An aspartate set between two methionines on one helix marks this site on a DUF4240 domain-containing protein from Pseudomonadota. Leucines, tyrosines, a lysine and further acidic residues lie around it.

Target: MLEKAISKRDAVTIATMLEAGLLYYKHYMCWVDERIMLEDEPDLWVLELAATKHTQTAITHLNSYAYSEPFEHFNLEACNDEFVASQWLRYKRNEISWATFLRECGEYTDGNYAREDCSYFYYMLNDIEDTDFSEKLEKTQCDEVKTRFDDVIQSIASKYNEFLPYLDKYRESYGA

Starting 64-residue minibinder: MYALRNQFRDEVIDSIDDDDDDDDIEDAFEALLRGIGDEELRKQLKRYGSAVLSVVFQQRRQQQ

Modelled complex:
């Protein structure tokens, strides 16, 4: 179900979800198609997304919109939290290992402040490597991260769920 | 309608060659439209595809 116009802040969220690999073209293609069909004058970035399956190109278009005039002020920590939440959801979906989650979040937050910096993730990675990837420690670390990032995880999960019907529509249109 | 928009992307957008000009791309689009018997679906795809192609053409000109 389409909502009102997408804010620049929401565009940053979607771009971050794409950067993290939680979303890709099968999630957004039918979503932008519906906007194009229902609106008399679709925004430029919407038309640009409809023309690309390439994730980095889609991110560029969303960022061009999000950071265009009139300029908006974004809380960078909150934006960077959304990358961590997106990767956590990929872990829960069995798309990446816990070690990959920790490494990628550490790399991302090295210079991009989230509510935790890169050492938070790298210390956890060192600890679990020292245990030869103990399943018990992995669960403990996963529960701690969930507690620390719970609100942003829930927010991103809700946004991701908005795209799931469009992923279903995409798959149905290809006879799946 | 989603199937037709997917066909547009597969046969027109994704088939664009670096050597194609705007007329070549328009010809591919018109060929797709001629294959649609349902007049209402053809009108809807024409509106959609024309909007998307206008952006594609603008982007190709900026890259040249």
């Amino acid at each position: 179900m389409l909502e009102k116009a997408i804010s620049k802040r929401d565009a940053v969220t979607i771009a971050t979800m794409l950067e993290a690999g939680l979303l890709y073209y099968k999630h957004y293609m039918c979503w932008v198609d519906e906007r194009i069909m229902l609106e008399d004058e679709p925004d430029l970035w919407v038309l640009e997304l409809a023309a690309t399956k390439h994730t980095q190109t889609a991110i560029t278009h969303l960022n061009s919109y999000a950071y265009s005039e009139p300029f908006e002020h974004f809380n960078l920590e909150a934006c960077n939290d959304e990358f961590v939440a997106s990767q956590w959801l990929r872990y829960k979906r069995n798309e990446i290992s816990w070690a990959t989650f920790l490494r990628e979040c550490g790399e991302y937050t090295d210079g991009n402040y989230a509510r935790e910096d890169c050492s938070y993730f790298y210390y956890m990675l060192n600890d679990i490597e020292d245990t030869d990837f103990s399943e018990k420690l992995e669960k403990t670390q996963c529960d701690e991260v969930k507690t620390r990032f719970d609100d942003v995880i829930q927010s991103i999960a809700s946004k991701y769920n908005e795209f799931l019907p469009y992923l279903d529509k995409y798959r149905e249109s290809y006879g799946a | 309608m989603y199937a037709l928009r997917n066909q547009f992307r597969d046969e027109v957008i994704d088939s664009i060659d670096d050597d194609d000009d705007d007329d070549d791309i328009e010809d591919a689009f018109e060929a797709l439209l001629r294959g649609i018997g349902d007049e209402e679906l053809r009108k809807q795809l024409k509106r959609y595809g024309s909007a998307v192609l206008s952006v594609v053409f603008q982007q190709r000109r900026q890259q040249q």

All structures and outcomes here come from a structural model and have not been checked by experiment. The starting design, which the model cannot place reliably on the target, serves as the first lead. Swaps always refer to binder residues.

D10W+Q59V gives a predicted loss. The swaps add nonpolar side chains to helices 1 and 3, but neither design settles on the target, so contacts cannot explain the result.

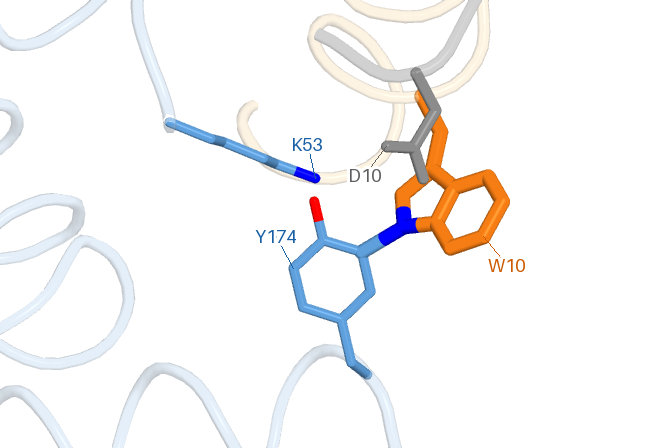
D10W near target K53 and Y174, with the old side chain gray, the new one orange and target residues blue, as in all close-ups. In every panel, a dashed line is a polar contact in that particular model; the description keeps to bonds found in a majority of the models.

R9H+R47H leaves the prediction essentially unchanged. Replacing these arginines with shorter, mostly neutral histidines still yields no dependable binding position.

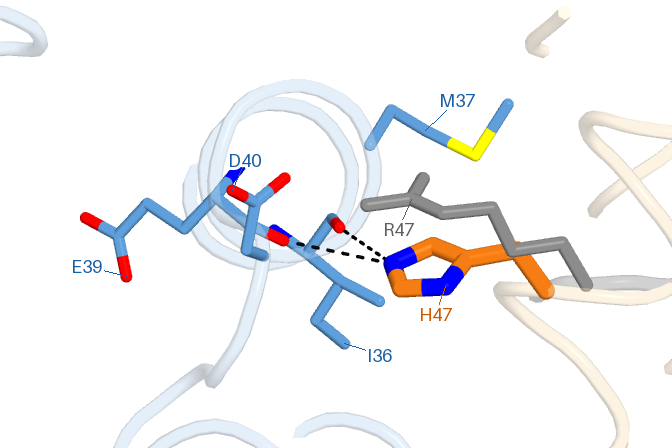
R47H with target I36, M37, E39 and D40.

R5S+L32F brings a large predicted gain and becomes the current lead. The binder now has a defined pose, with S5 on helix 1 hydrogen-bonding to target D33. F32, on helix 2, makes no lasting target contact. Serine may fit where arginine did not, or phenylalanine may stabilize the binder's fold; their effects are not separated.

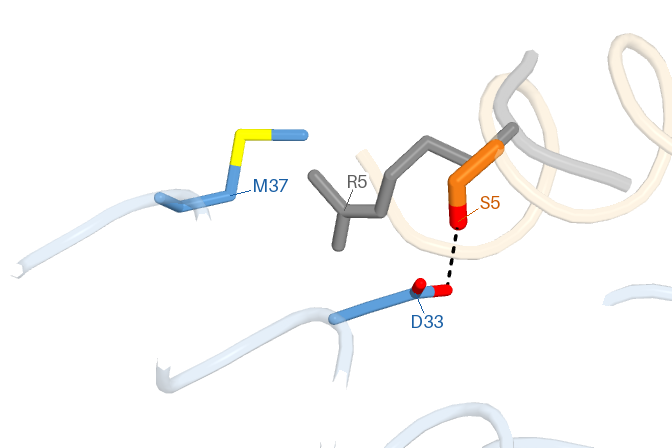
R5S beside target D33 and M37.

R47K+V55T comes out far behind in the prediction. On helix 3, R47 hydrogen-bonds to the backbone of target M37 and E39, whereas lysine only grazes D40. V55 rests against target L44, L47 and E48; threonine keeps only the leucines and brings a hydroxyl to their nonpolar surface. Either change could contribute.

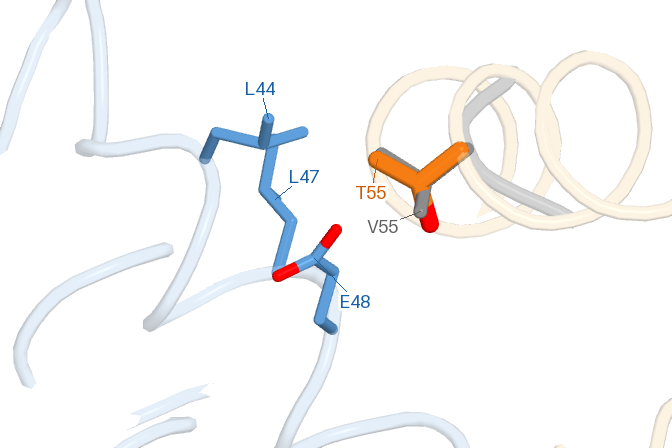
V55T with target L44, L47 and E48.

For R9L+D14G, the predicted effect is strongly negative. In the current lead, R9 lies against target M29, forms a salt bridge with D33 and hydrogen-bonds to the A50 backbone, while binder D14 pairs with target K53. The swaps remove both charges from helix 1, glycine may also loosen the helix, and the pose becomes uncertain.

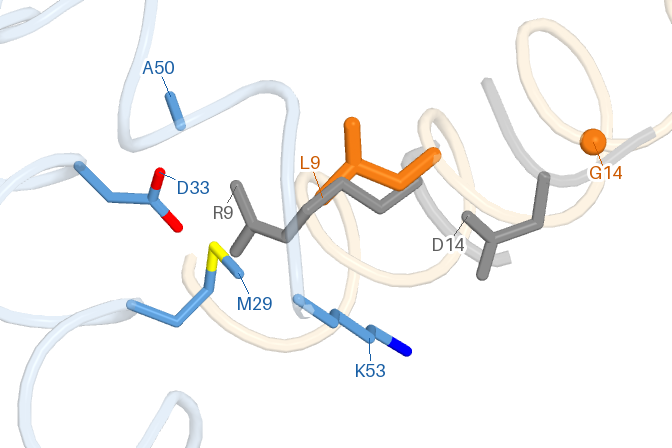
R9L+D14G with target M29, D33, A50 and K53.

N6T+Y48K is a much poorer predicted binder. N6 contacts target Y170 and Y174 and hydrogen-bonds to S173; threonine retains only Y174. Y48 covers target D33, I36 and M37 and hydrogen-bonds to D33. Lysine stays against I36 and M37 but bonds to nearby backbone instead. The binder shifts, gaining helix 3 contacts while its Y2 and A3 lose contacts, and this exchange apparently fails to compensate.

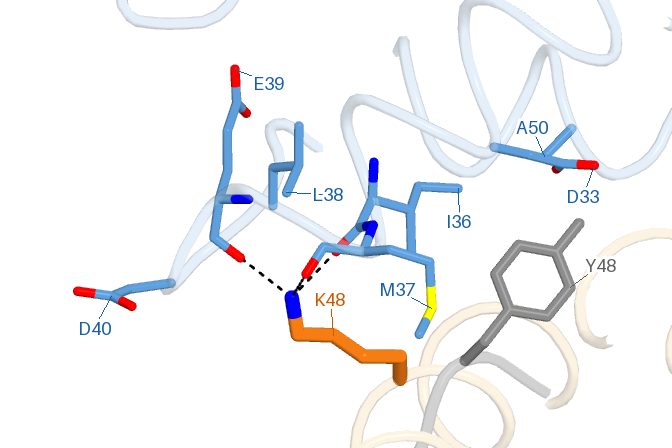
Y48K with target D33, the I36–D40 stretch and A50.

R9F+Q58R is far less likely to bind, by the model, and has no reliable pose. Q58 has no persistent target contact to lose, so position 9 is the likelier cause: phenylalanine cannot reproduce arginine's bonds to target D33 and A50.

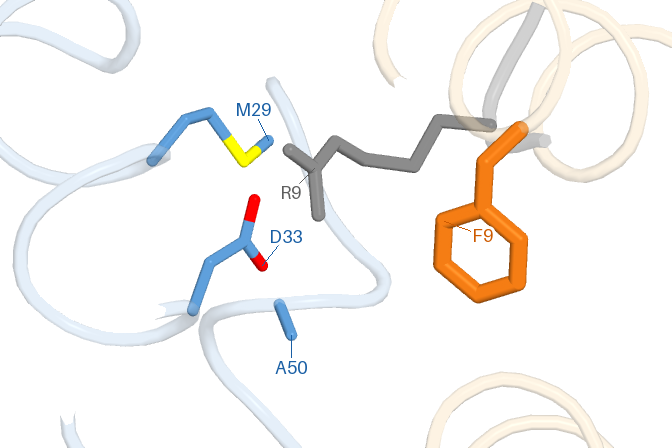
R9F, overlaid on the earlier design's pose, with target M29, D33 and A50.

A3E+N6D produces a large predicted loss. A3 sits against target S173, and N6 bonds to that serine beside Y170 and Y174. Aspartate lacks asparagine's hydrogen-bond donor, and both swaps add negative charge facing an acidic target, which may explain why the model no longer places the binder.

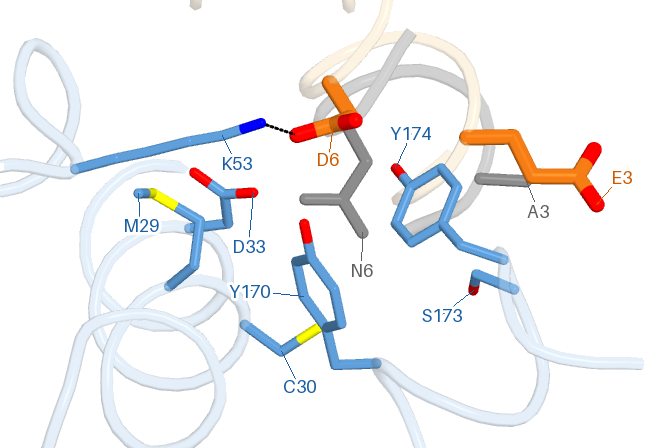
A3E+N6D with target residues including D33, Y170, S173 and Y174.

D10K+Q59N also falls far behind in the prediction. D10 forms a salt bridge with target K53 and a hydrogen bond with Y174. Lysine still touches Y174 but loses these bonds and puts like charges close together. Position 59 gives up only glancing contact with target E48 and H61, so the charge reversal probably matters more.

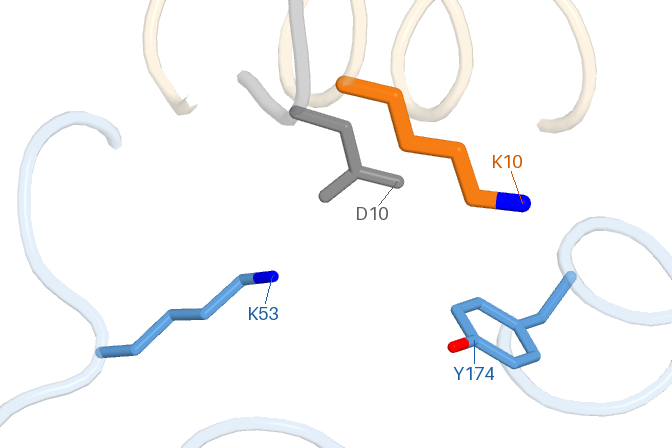
D10K beside target K53 and Y174.

With R9Y+F57R, the predicted loss is large and the pose is again unresolved. Tyrosine can donate a hydrogen bond but cannot replace the salt bridge from R9 to target D33. F57 makes no stable target contact, although replacing it could disturb the binder's fold.

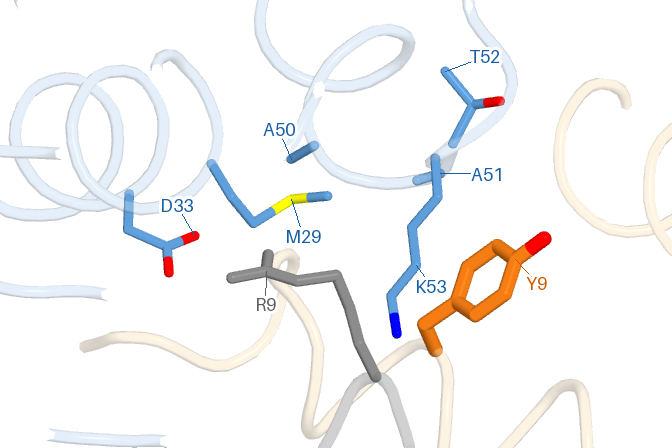
R9Y with target M29, D33 and A50–K53.

L41E+K46R is a better predicted binder and becomes the current lead. Neither helix 3 position holds a target contact before or after, so the contacts do not explain the gain.

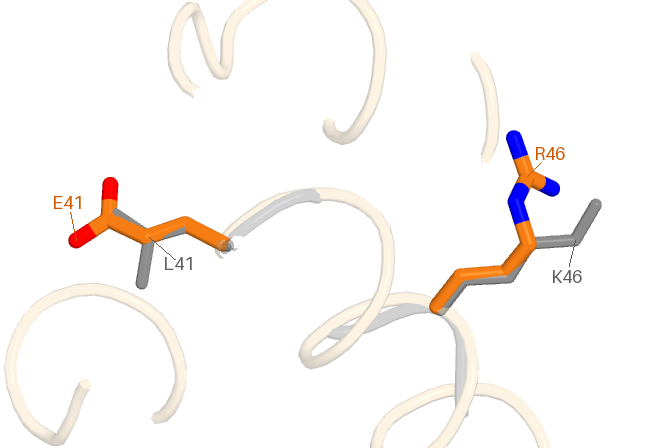
L41E+K46R, with no target residue near enough to draw.

A3I+R47E comes out about level in the prediction and is not kept. Isoleucine touches target S173 as alanine does. In the current lead, R47 only brushes target E39 and D40, which may be why the candidate tolerates a glutamate that makes no consistent contact.

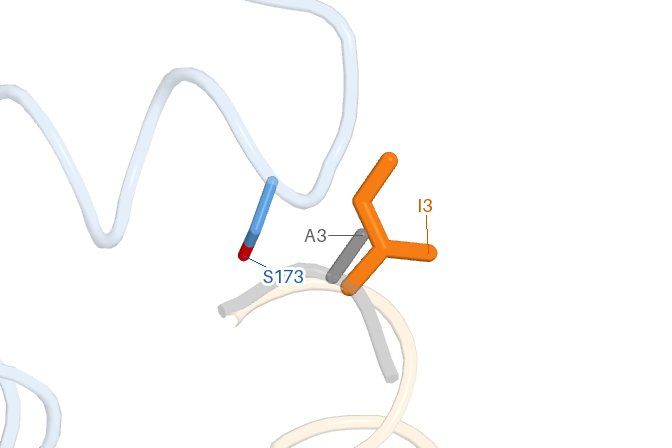
A3I beside target S173.

The predicted effect of A3V+V56E is strongly negative. Valine keeps the contact with target S173, and position 56 remains at the fringe of target A51. Elsewhere, binder Q59 gains a hydrogen bond to target E48, while binder Y2 leaves E34 and Y48 leaves M37. Since isoleucine is tolerated at position 3 in the previous candidate, the new charge at 56 is the likelier cause.

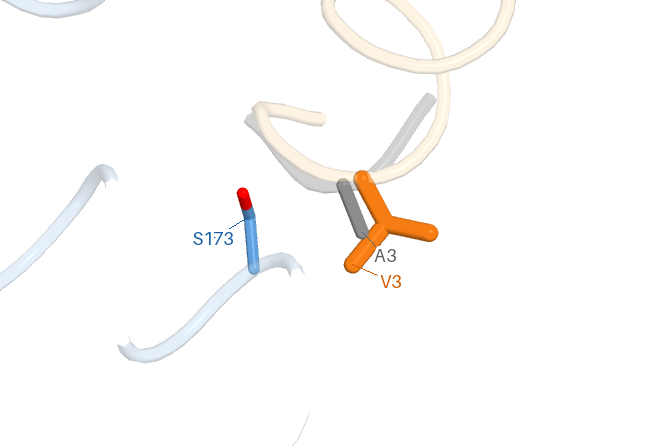
A3V beside target S173.

Y2L+A51L yields a predicted gain and becomes the current lead. On helix 1, leucine keeps tyrosine's contacts with target C30, E34 and K169 but exchanges D33 for the nonpolar M37. On helix 3, binder A51 scarcely reaches target L47, whereas leucine packs against both L47 and P42. Binder R47 also forms hydrogen bonds to the backbone of target I36 and D40. Fuller nonpolar packing plausibly helps, though neither swap is tested alone.

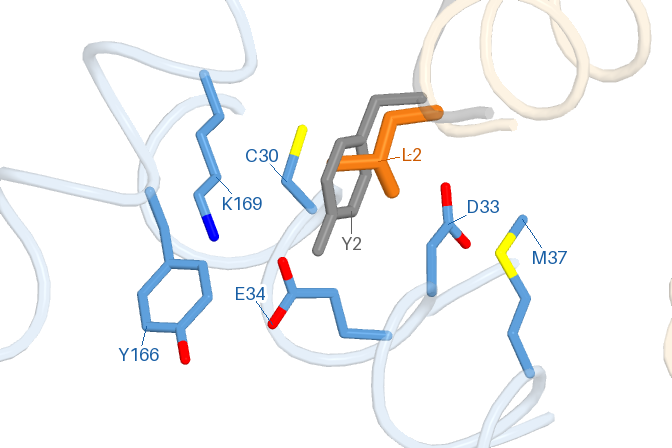
Y2L with target C30, D33, E34, M37, Y166 and K169.

S5Q+I13V is less likely to bind, by the model. Glutamine touches target D33 without serine's hydrogen bond, and position 13 stays marginal to target A51. Binder Q44 gains contact with target M37 as binder M1 loses it. The missing bond may contribute, but so may the smaller side chain at 13.

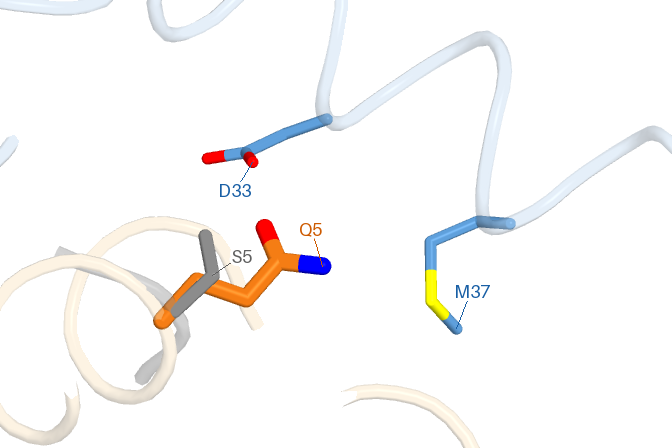
S5Q with target D33 and M37.

L2Y+R47K comes out behind in the prediction. The restored tyrosine touches target D33 and hydrogen-bonds to E34 but gives up M37. Lysine loses arginine's bonds to the backbone of target I36, E39 and D40, perhaps because its single amine cannot span them. A new contact between binder I13 and target A51 does not offset these changes.

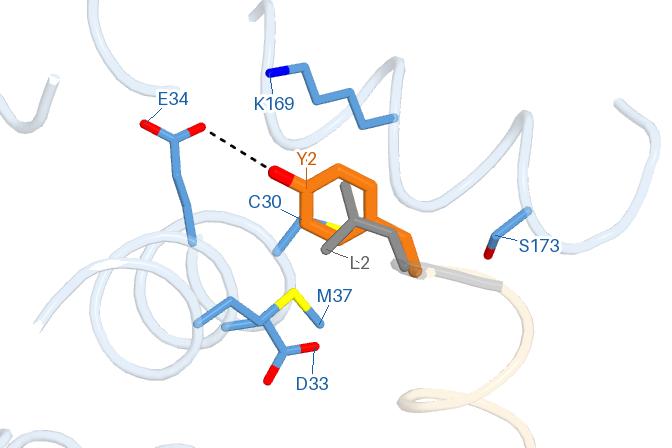
L2Y with target C30, D33, E34, M37, K169 and S173.

S5F+S54A makes little predicted difference, and the current lead stands. Phenylalanine trades the hydrogen bond to target D33 for packing against D33 and M37, while position 54 stays out of steady contact. Binder L2 gains D33 and binder Y48 loses M37. Position 5 therefore seems to require neither a small side chain nor a hydrogen bond.

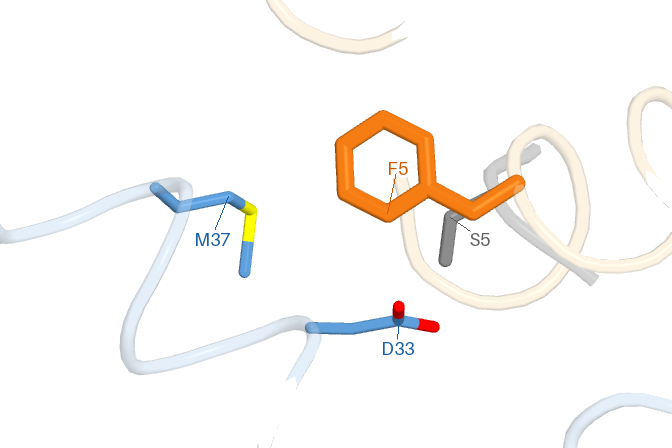
S5F with target D33 and M37.

The best design carries R5S+L32F, L41E+K46R and Y2L+A51L. It is a far better predicted binder than the start, with a confidently modelled interface.

Final sequence: MLALSNQFRDEVIDSIDDDDDDDDIEDAFEAFLRGIGDEEERKQLRRYGSLVLSVVFQQRRQQQ

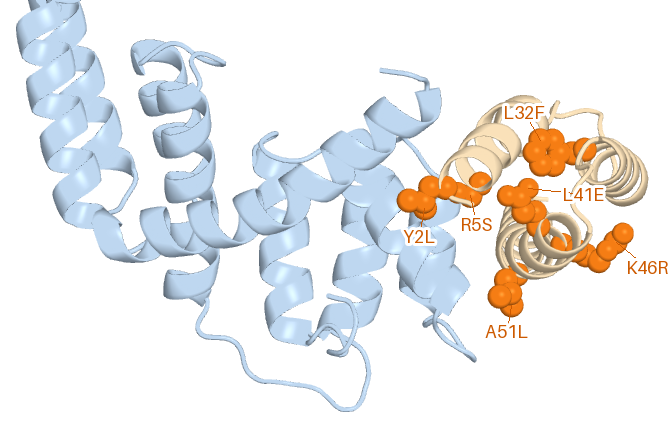
The final complex, with the target pale blue, the binder pale orange and side chains that differ from the start as orange spheres.

The predictions favor a polar face on helix 1: arginine at binder position 9 for target D33 and the A50 backbone, aspartates at 10 and 14 for target K53, and asparagine at 6 for target S173 and the neighboring tyrosines. Target D33 also takes hydrogen bonds from binder Y48 and S5, although phenylalanine appears workable at 5.

Around these, the model favors nonpolar packing: binder M1, L2 and Y48 against target M37, and binder L51, V52 and V55 over the patch formed by target P42, L47, E48 and A51. Arginine at binder position 47 suits the backbone of target I36, E39 and D40, though its role varies between leads.

The predictions argue against leucine or aromatic residues at 9, a positive charge at 10, glycine at 14, lysine at 47 or 48, threonine at 6 or 55, and acidic residues at 3, 6 or 56. Because every candidate pairs two swaps, these preferences for individual positions remain inferences.